# A minibinder on a LysR substrate-binding domain

The binder covers an exposed β-strand edge and the neighbouring helices of its target, a LysR substrate binding domain-containing protein from Streptomyces. The binder's second strand pairs with that edge, and its helices lie alongside. All structures and binding changes here are computed predictions, not observations.

Target sequence: MALHTIVTEPVFALMPAAQPLAPREEVPLAELLEEDWAVPRPDGDRTREYWESTCARRDRVPSAPYEAEGRQLIEIVRAGLAVSLCQATFIEVPGVTVRPLVGNPLWYRHMLAWHHDGPLAPYGTEILRRVTDGYLSTCADSPVYARWRAQNPQAAAPAGQSPSAQS

Starting binder: MLSELYKSIEDLVKDVYKNKLGNDSGGVVVNEATSEEEVKELFEKEVKKYDEKDSDLGKLILYLFKLFV

Structure prediction before any mutation:
């Protein structure tokens, strides 16, 4: 297996557009944990595991009255019933707002892998570059994330770029 | 040739990220994991799935992993 990091992406808050925290530029996770949540069902779901681990690390047991994922989760949030987490690359829909979390406490690492003995292996550097370019193109379509990246250039640098040793 | 292949890969990756983690996007397989050890296990499981179908396609696929940190 050839395995490489593309980028490490921050986790953002997903909220109803009318939510009292929505006017803020960034949302404290501690305040968001006071709300009702929509999260995937337990058992085998990695997003649910991460959310539970996050709550446990903060000695919190938030209310999660809605178990949903994908479009159903988005509709619950749009209806004003719950908050959740999302990727920074999430493209807002009408009635839903995305906000960075204060201090960026949560992250995803995007990784690329291919078979070391396959026909792609000799081209690994160029494959990684093009996948990184594809990711960066989607960042431009996410206005909240694009702004965050402009404000956090070192944290946003893709792993395939060397930002210089003097940072 | 290779340039066209890489442009096709770039377009597929854009579609995956726009759709928030497509499960199977035409030569791109997406998995979630909570450790690098799990990433290795998931990769081996996916490759074995194609081997069981007597197919070399597992050697041509790009695997995307979303690792929770």
């Amino acid at each position: 297996m050839a395995l490489h990091t593309i980028v490490t992406e921050p986790v953002f808050a997903l909220m109803p557009a009318a939510q009292p925290l929505a006017p803020r530029e960034e949302v404290p996770l501690a305040e968001l944990l006071e709300e009702d949540w929509a999260v995937p069902r337990p058992d085998g779901d990695r997003t649910r595991e991460y959310w539970e681990s996050t709550c446990a690390r903060r000695d919190r047991v938030p209310s999660a009255p809605y178990e949903a994922e994908g479009r159903q989760l988005i509709e619950i949030v749009r209806a004003g019933l719950a908050v959740s987490l999302c990727q920074a690359t999430f493209i807002e829909v009408p009635g839903v707002t995305v906000r960075p979390l204060v201090g960026n406490p949560l992250w995803y690492r995007h990784m690329l892998a291919w078979h070391h003995d396959g026909p792609l292996a000799p081209y690994g550097t160029e494959i990684l570059r093009r996948v990184t370019d594809g990711y960066l193109s989607t960042c431009a379509d996410s206005p909240v994330y694009a702004r965050w990246r402009a404000q956090n250039p070192q944290a946003a640098a893709p792993a395939g770029q060397s930002p210089s040793a003097q940072s | 040739m290779l340039s066209e292949l890489y442009k096709s890969i770039e377009d597929l990756v854009k579609d995956v990220y726009k759709n928030k983690l497509g499960n199977d996007s035409g030569g791109v397989v997406v998995n979630e994991a909570t450790s690098e050890e799990e990433v290795k296990e998931l990769f081996e499981k996916e490759v074995k799935k194609y081997d069981e179908k007597d197919s070399d396609l597992g050697k041509l696929i790009l695997y995307l992993f979303k690792l929770f940190v």

Each variant mutates the best design so far and is compared with it. Residues are the binder's unless identified as the target's.

## The paired strand and its surroundings

Q: What follows from K to L at position 18 with L to E at position 67? K18 has no lasting contact; L67 pairs with and rests against target R109.

A: Predicted binding is far weaker, with no reliable pose. Glutamate may suit the strand poorly despite the nearby arginine, but neither mutation is isolated.

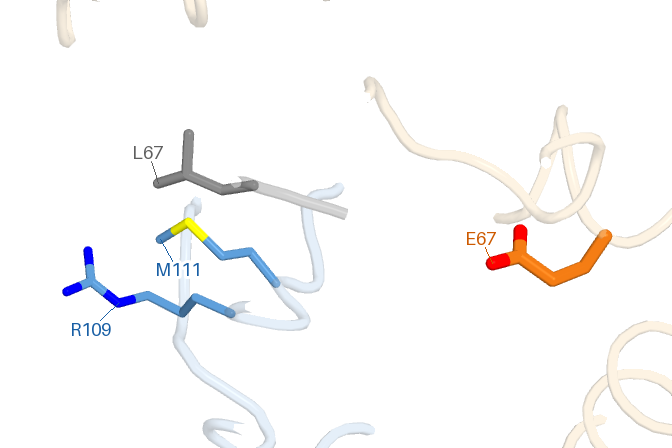
L to E at position 67, overlaid on the earlier pose, with the old side chain gray, the new orange, and target R109 and M111 blue. In every panel, a dashed line is a polar contact in that particular model; the text goes by what most predictions agree on, which may be fewer bonds.

Q: What about Y to F at position 63, which pairs with and touches target A113?

A: It is predicted to be neutral and is not kept. Both interactions persist, suggesting the hydroxyl is dispensable.

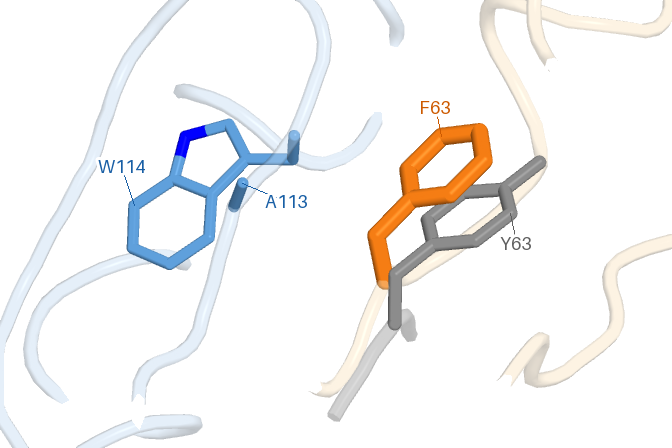
Y to F at position 63, beside target A113 and W114.

Q: How do E to A at position 10 and L to M at position 64 fare? E10 lacks a steady partner; L64 touches target L112.

A: Expected affinity is similar, and neither is retained. Methionine, also hydrophobic, preserves the contact.

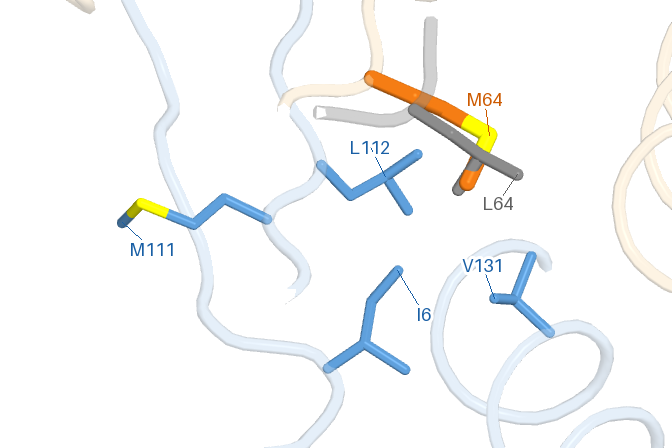
L to M at position 64, near target M111 and L112.

Q: Does L to H at position 60 matter, where a binder loop meets target P119?

A: It is neutral in silico and is set aside. Histidine still meets the proline, so leucine seems unnecessary.

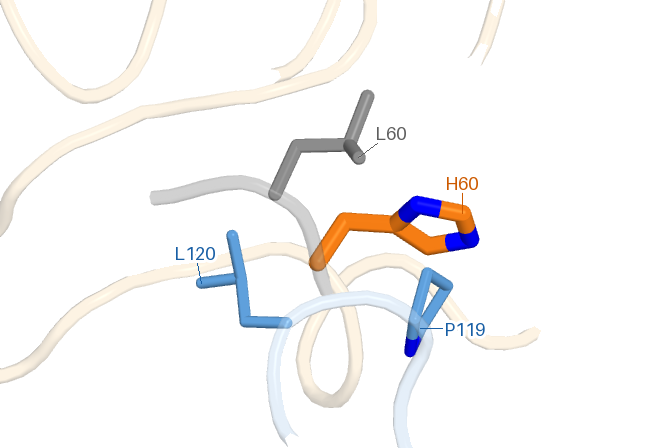
L to H at position 60, beside target P119 and L120.

Q: What of Y to V at position 6 with F to D at position 68? Y6 makes no stable contact; F68 nestles among target R46, T47, Y50 and Y108.

A: The predicted loss is large, and the pose uncertain. A small charged group probably cannot replace the ring in this partly aromatic pocket, though position 6 may contribute.

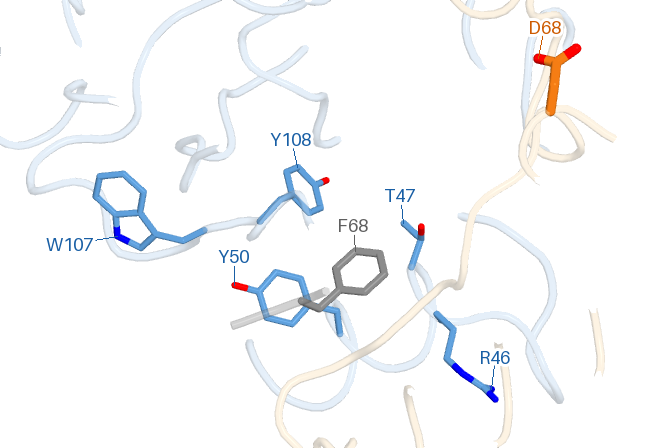
F to D at position 68, overlaid on the earlier pose near target Y50 and Y108.

Q: What happens when K to L at position 18 accompanies V to I at position 39? Only V39, in the second helix, has a steady partner, target L3.

A: The variant greatly underperforms in silico. I39 keeps its contact, but the binder shifts, L18 meets target I91 and T138, and E36 loses its salt bridge to target R109. The new leucine may encourage a poorer placement.

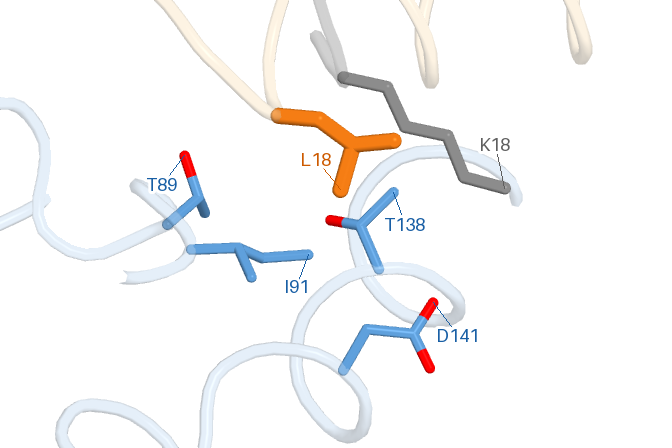
K to L at position 18, near target I91 and T138.

Q: How does Y to F at position 17 combine with F to E at position 68? Y17 has no consistent contact; F68 occupies the pocket by target Y50.

A: The pair is predicted to be strongly deleterious and yields no dependable pose. Charge in the pocket is one plausible cause.

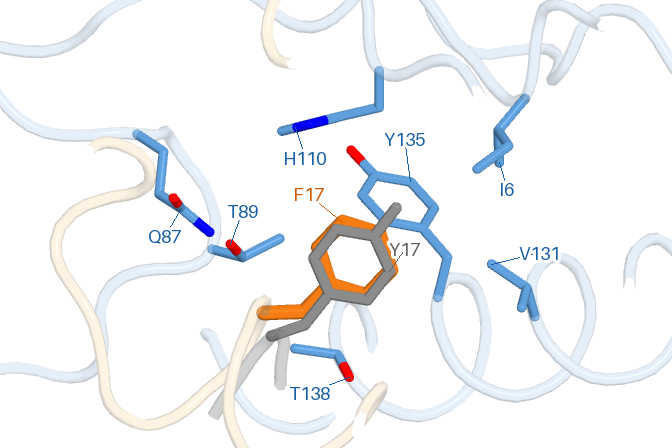
Y to F at position 17, with target residues including H110, V131 and Y135.

Q: And F to G at position 65 with F to E at position 68? Along the strand from the pocket-filling F68, F65 pairs with target M111 and covers target A113.

A: Predicted binding is much weaker, with placement unresolved. Two rings are gone, and glycine may also loosen the strand.

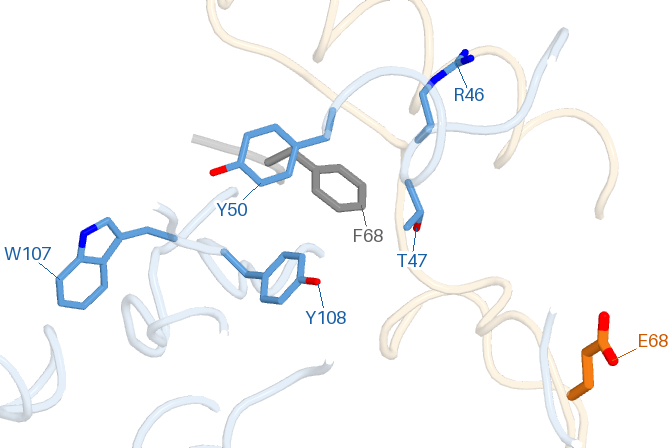
F to E at position 68, overlaid on the earlier pose near target R46, Y50 and Y108.

## The first helix and the target's helical face

Q: What does L to I at position 12 do, where leucine makes no sustained contact?

A: It is expected to enhance affinity and gives the new best design so far. I12 lies against target I127, R130 and V131. Branching nearer the backbone, at the β-carbon, may fit this surface better.

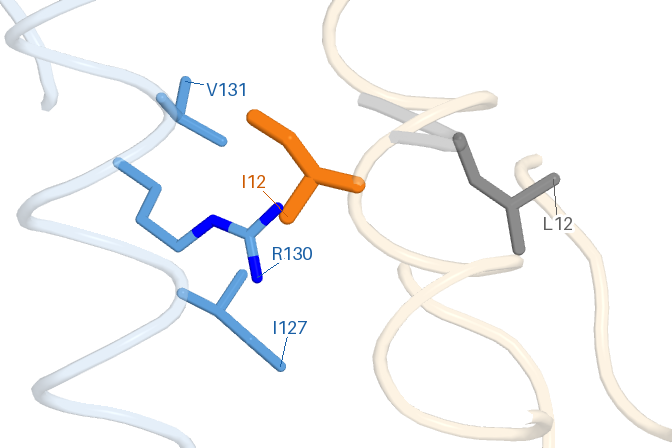
L to I at position 12, with the old binder overlaid on the new pose, near target I127, R130 and V131.

Q: What about M to L at position 1, which touches target F90, with I to T at position 12, on that helical patch?

A: The pair is predicted to be neutral, so M1 and I12 stay. L1 has no steady partner, while T12 retains target I127 and R130. Threonine is also β-branched, consistent with shape mattering here.

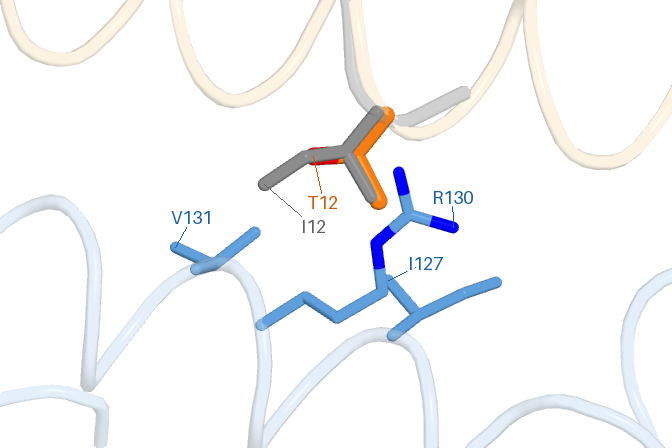
I to T at position 12, beside target I127, R130 and V131.

Q: How do L to R at position 21 and F to L at position 65 fare? L21 touches target P119 and Y123; F65 sits by target M111 and A113.

A: They are expected to reduce affinity sharply, and no trustworthy pose emerges. Charge on a nonpolar patch, loss of the ring, or both could be responsible.

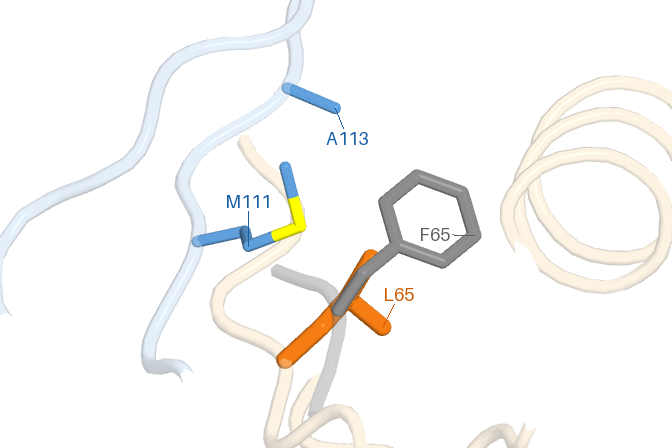
F to L at position 65, beside target M111 and A113.

## The loop, the strand and their flanking contacts

Q: What comes of L to H at position 60 with K to R at position 66? L60 meets target P119; K66 lies against target Y108 and H110.

A: The variant outperforms in silico, and both mutations are carried forward. Those contacts persist, and R66 adds a salt bridge to target D45 and a hydrogen bond to target T47. Since H60 alone was neutral earlier, arginine's far-reaching guanidinium probably explains the gain.

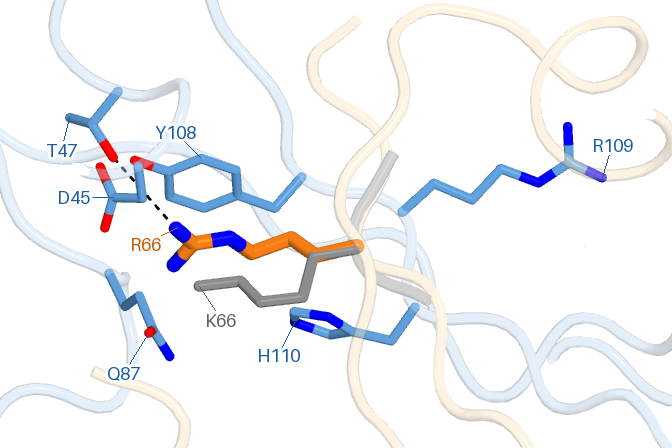
K to R at position 66, near target D45, T47, Y108 and H110.

Q: What about K to D at position 59, where the loop rests on target H115?

A: A large loss is predicted. D59 only grazes target H115 and the adjoining loop, perhaps because it lacks lysine's reach or reverses the charge.

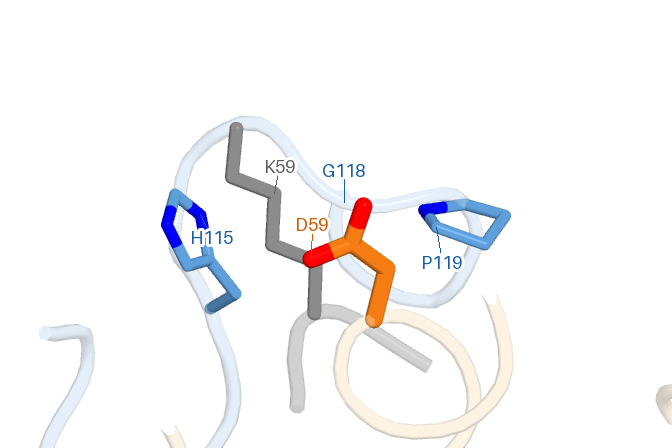
K to D at position 59, near target H115, G118 and P119.

Q: What follows from I to L at position 12 with L to V at position 21? I12 touches target I127, R130 and V131; L21 touches target P119 and Y123.

A: Predicted binding is far weaker. Neither replacement holds a contact, suggesting that the first helix needs shape and reach as well as hydrophobicity.

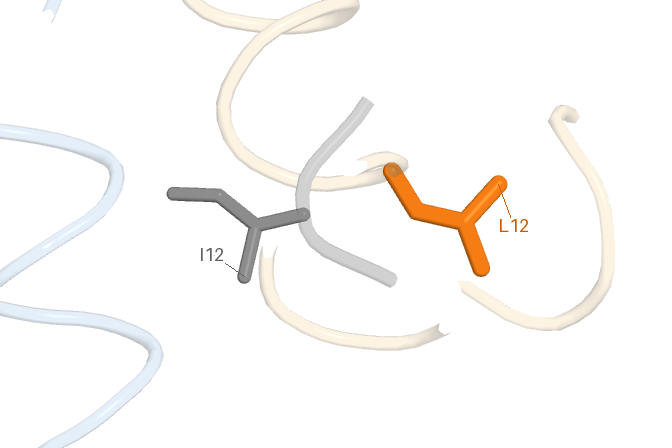
I to L at position 12, with the old binder overlaid on the new pose.

Q: How do L to G at position 64 and R to E at position 66 behave? L64 touches target L112; R66 engages target D45, T47, Y108 and H110.

A: They are predicted to be highly deleterious. G64 now pairs with target M111, and E66 pairs and forms a salt bridge with target R109. Those backbone partners belonged to positions 65 and 67, so the strand appears to slip, perhaps through added flexibility and repulsion from target D45.

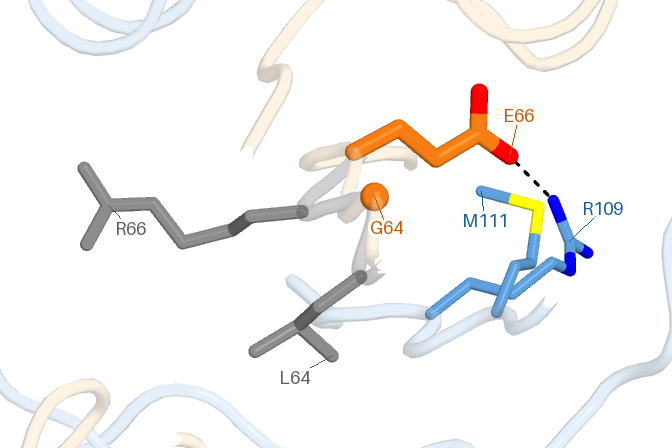
L to G at position 64 and R to E at position 66, with the old binder overlaid on the new pose, near target R109 and M111.

Q: What of K to E at position 40 with L to R at position 64? These positions touch target M1 and L112, respectively.

A: The variant underperforms badly in silico. Both contacts remain, and R64 hydrogen-bonds to target H110. That bond may not repay placing a charge in nonpolar surroundings, though position 40 could also matter.

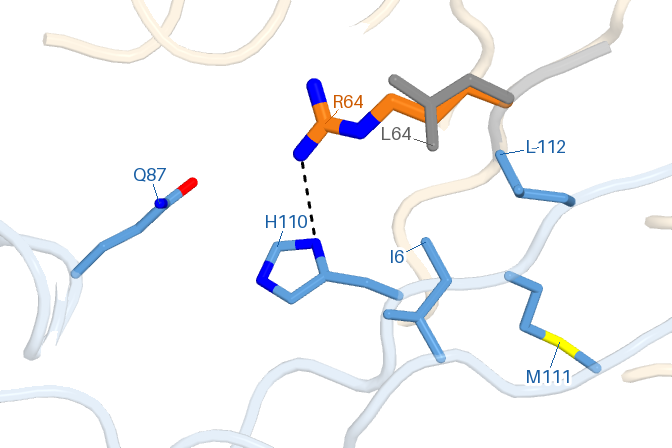
L to R at position 64, near target H110 and L112.

Q: What happens with H to M at position 60, beside target P119, and Y to I at position 63, against target A113?

A: Predicted binding is about unchanged, and neither is adopted. M60 keeps its contact, while I63 retains only the backbone pairing, apparently this position's main role.

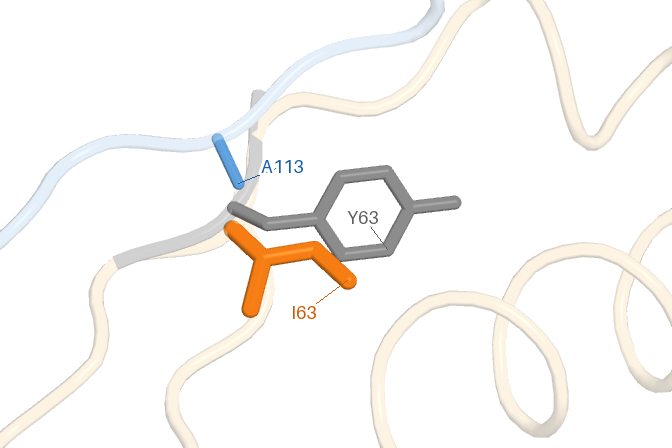
Y to I at position 63, beside target A113.

Q: What does F to E at position 68 do alone, among target R46, T47, Y50 and Y108?

A: It is expected to reduce affinity. E68 touches only the two tyrosines, suggesting that the ring fills the pocket better. The earlier paired losses were larger, but involved second mutations and a different parent.

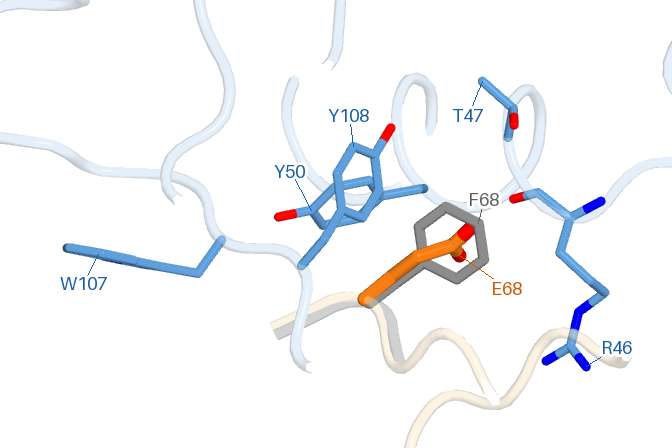
F to E at position 68, among target R46, T47, Y50 and Y108.

## What this target wants from a binder

The best design overall carries L to I at position 12, L to H at position 60 and K to R at position 66. Its predicted binding is far stronger than the starting design's.

Final binder: MLSELYKSIEDIVKDVYKNKLGNDSGGVVVNEATSEEEVKELFEKEVKKYDEKDSDLGKHILYLFRLFV

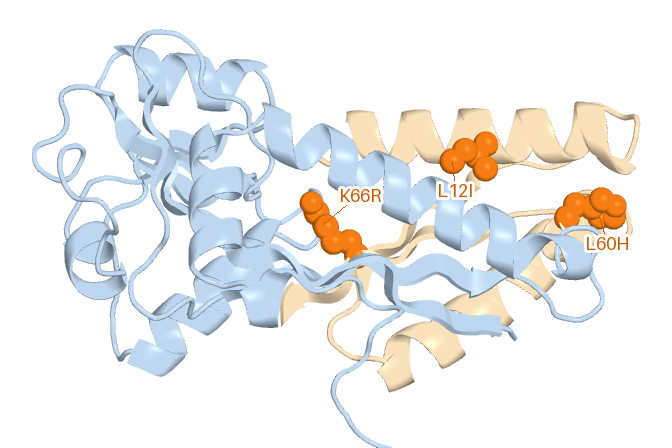
The final complex, with the target pale blue, the binder pale orange and the changed side chains as orange spheres.

The predictions favor a strand whose positions 63, 65, 67 and 69 pair with target A113, M111, R109 and W107. They favor phenylalanine at 68, arginine at 66 reaching target D45, a β-branched residue at 12, and lysine over aspartate at 59. Paired mutations suggest, less firmly, keeping L21, F65, L67 and a hydrophobic side chain at 64. Positions 60 and 63 are more tolerant.

They disfavor acidic residues at 59 and 68. More tentatively, they argue against glycine in the strand, glutamate at 66 or 67, arginine at 21 or 64, and leucine at 18.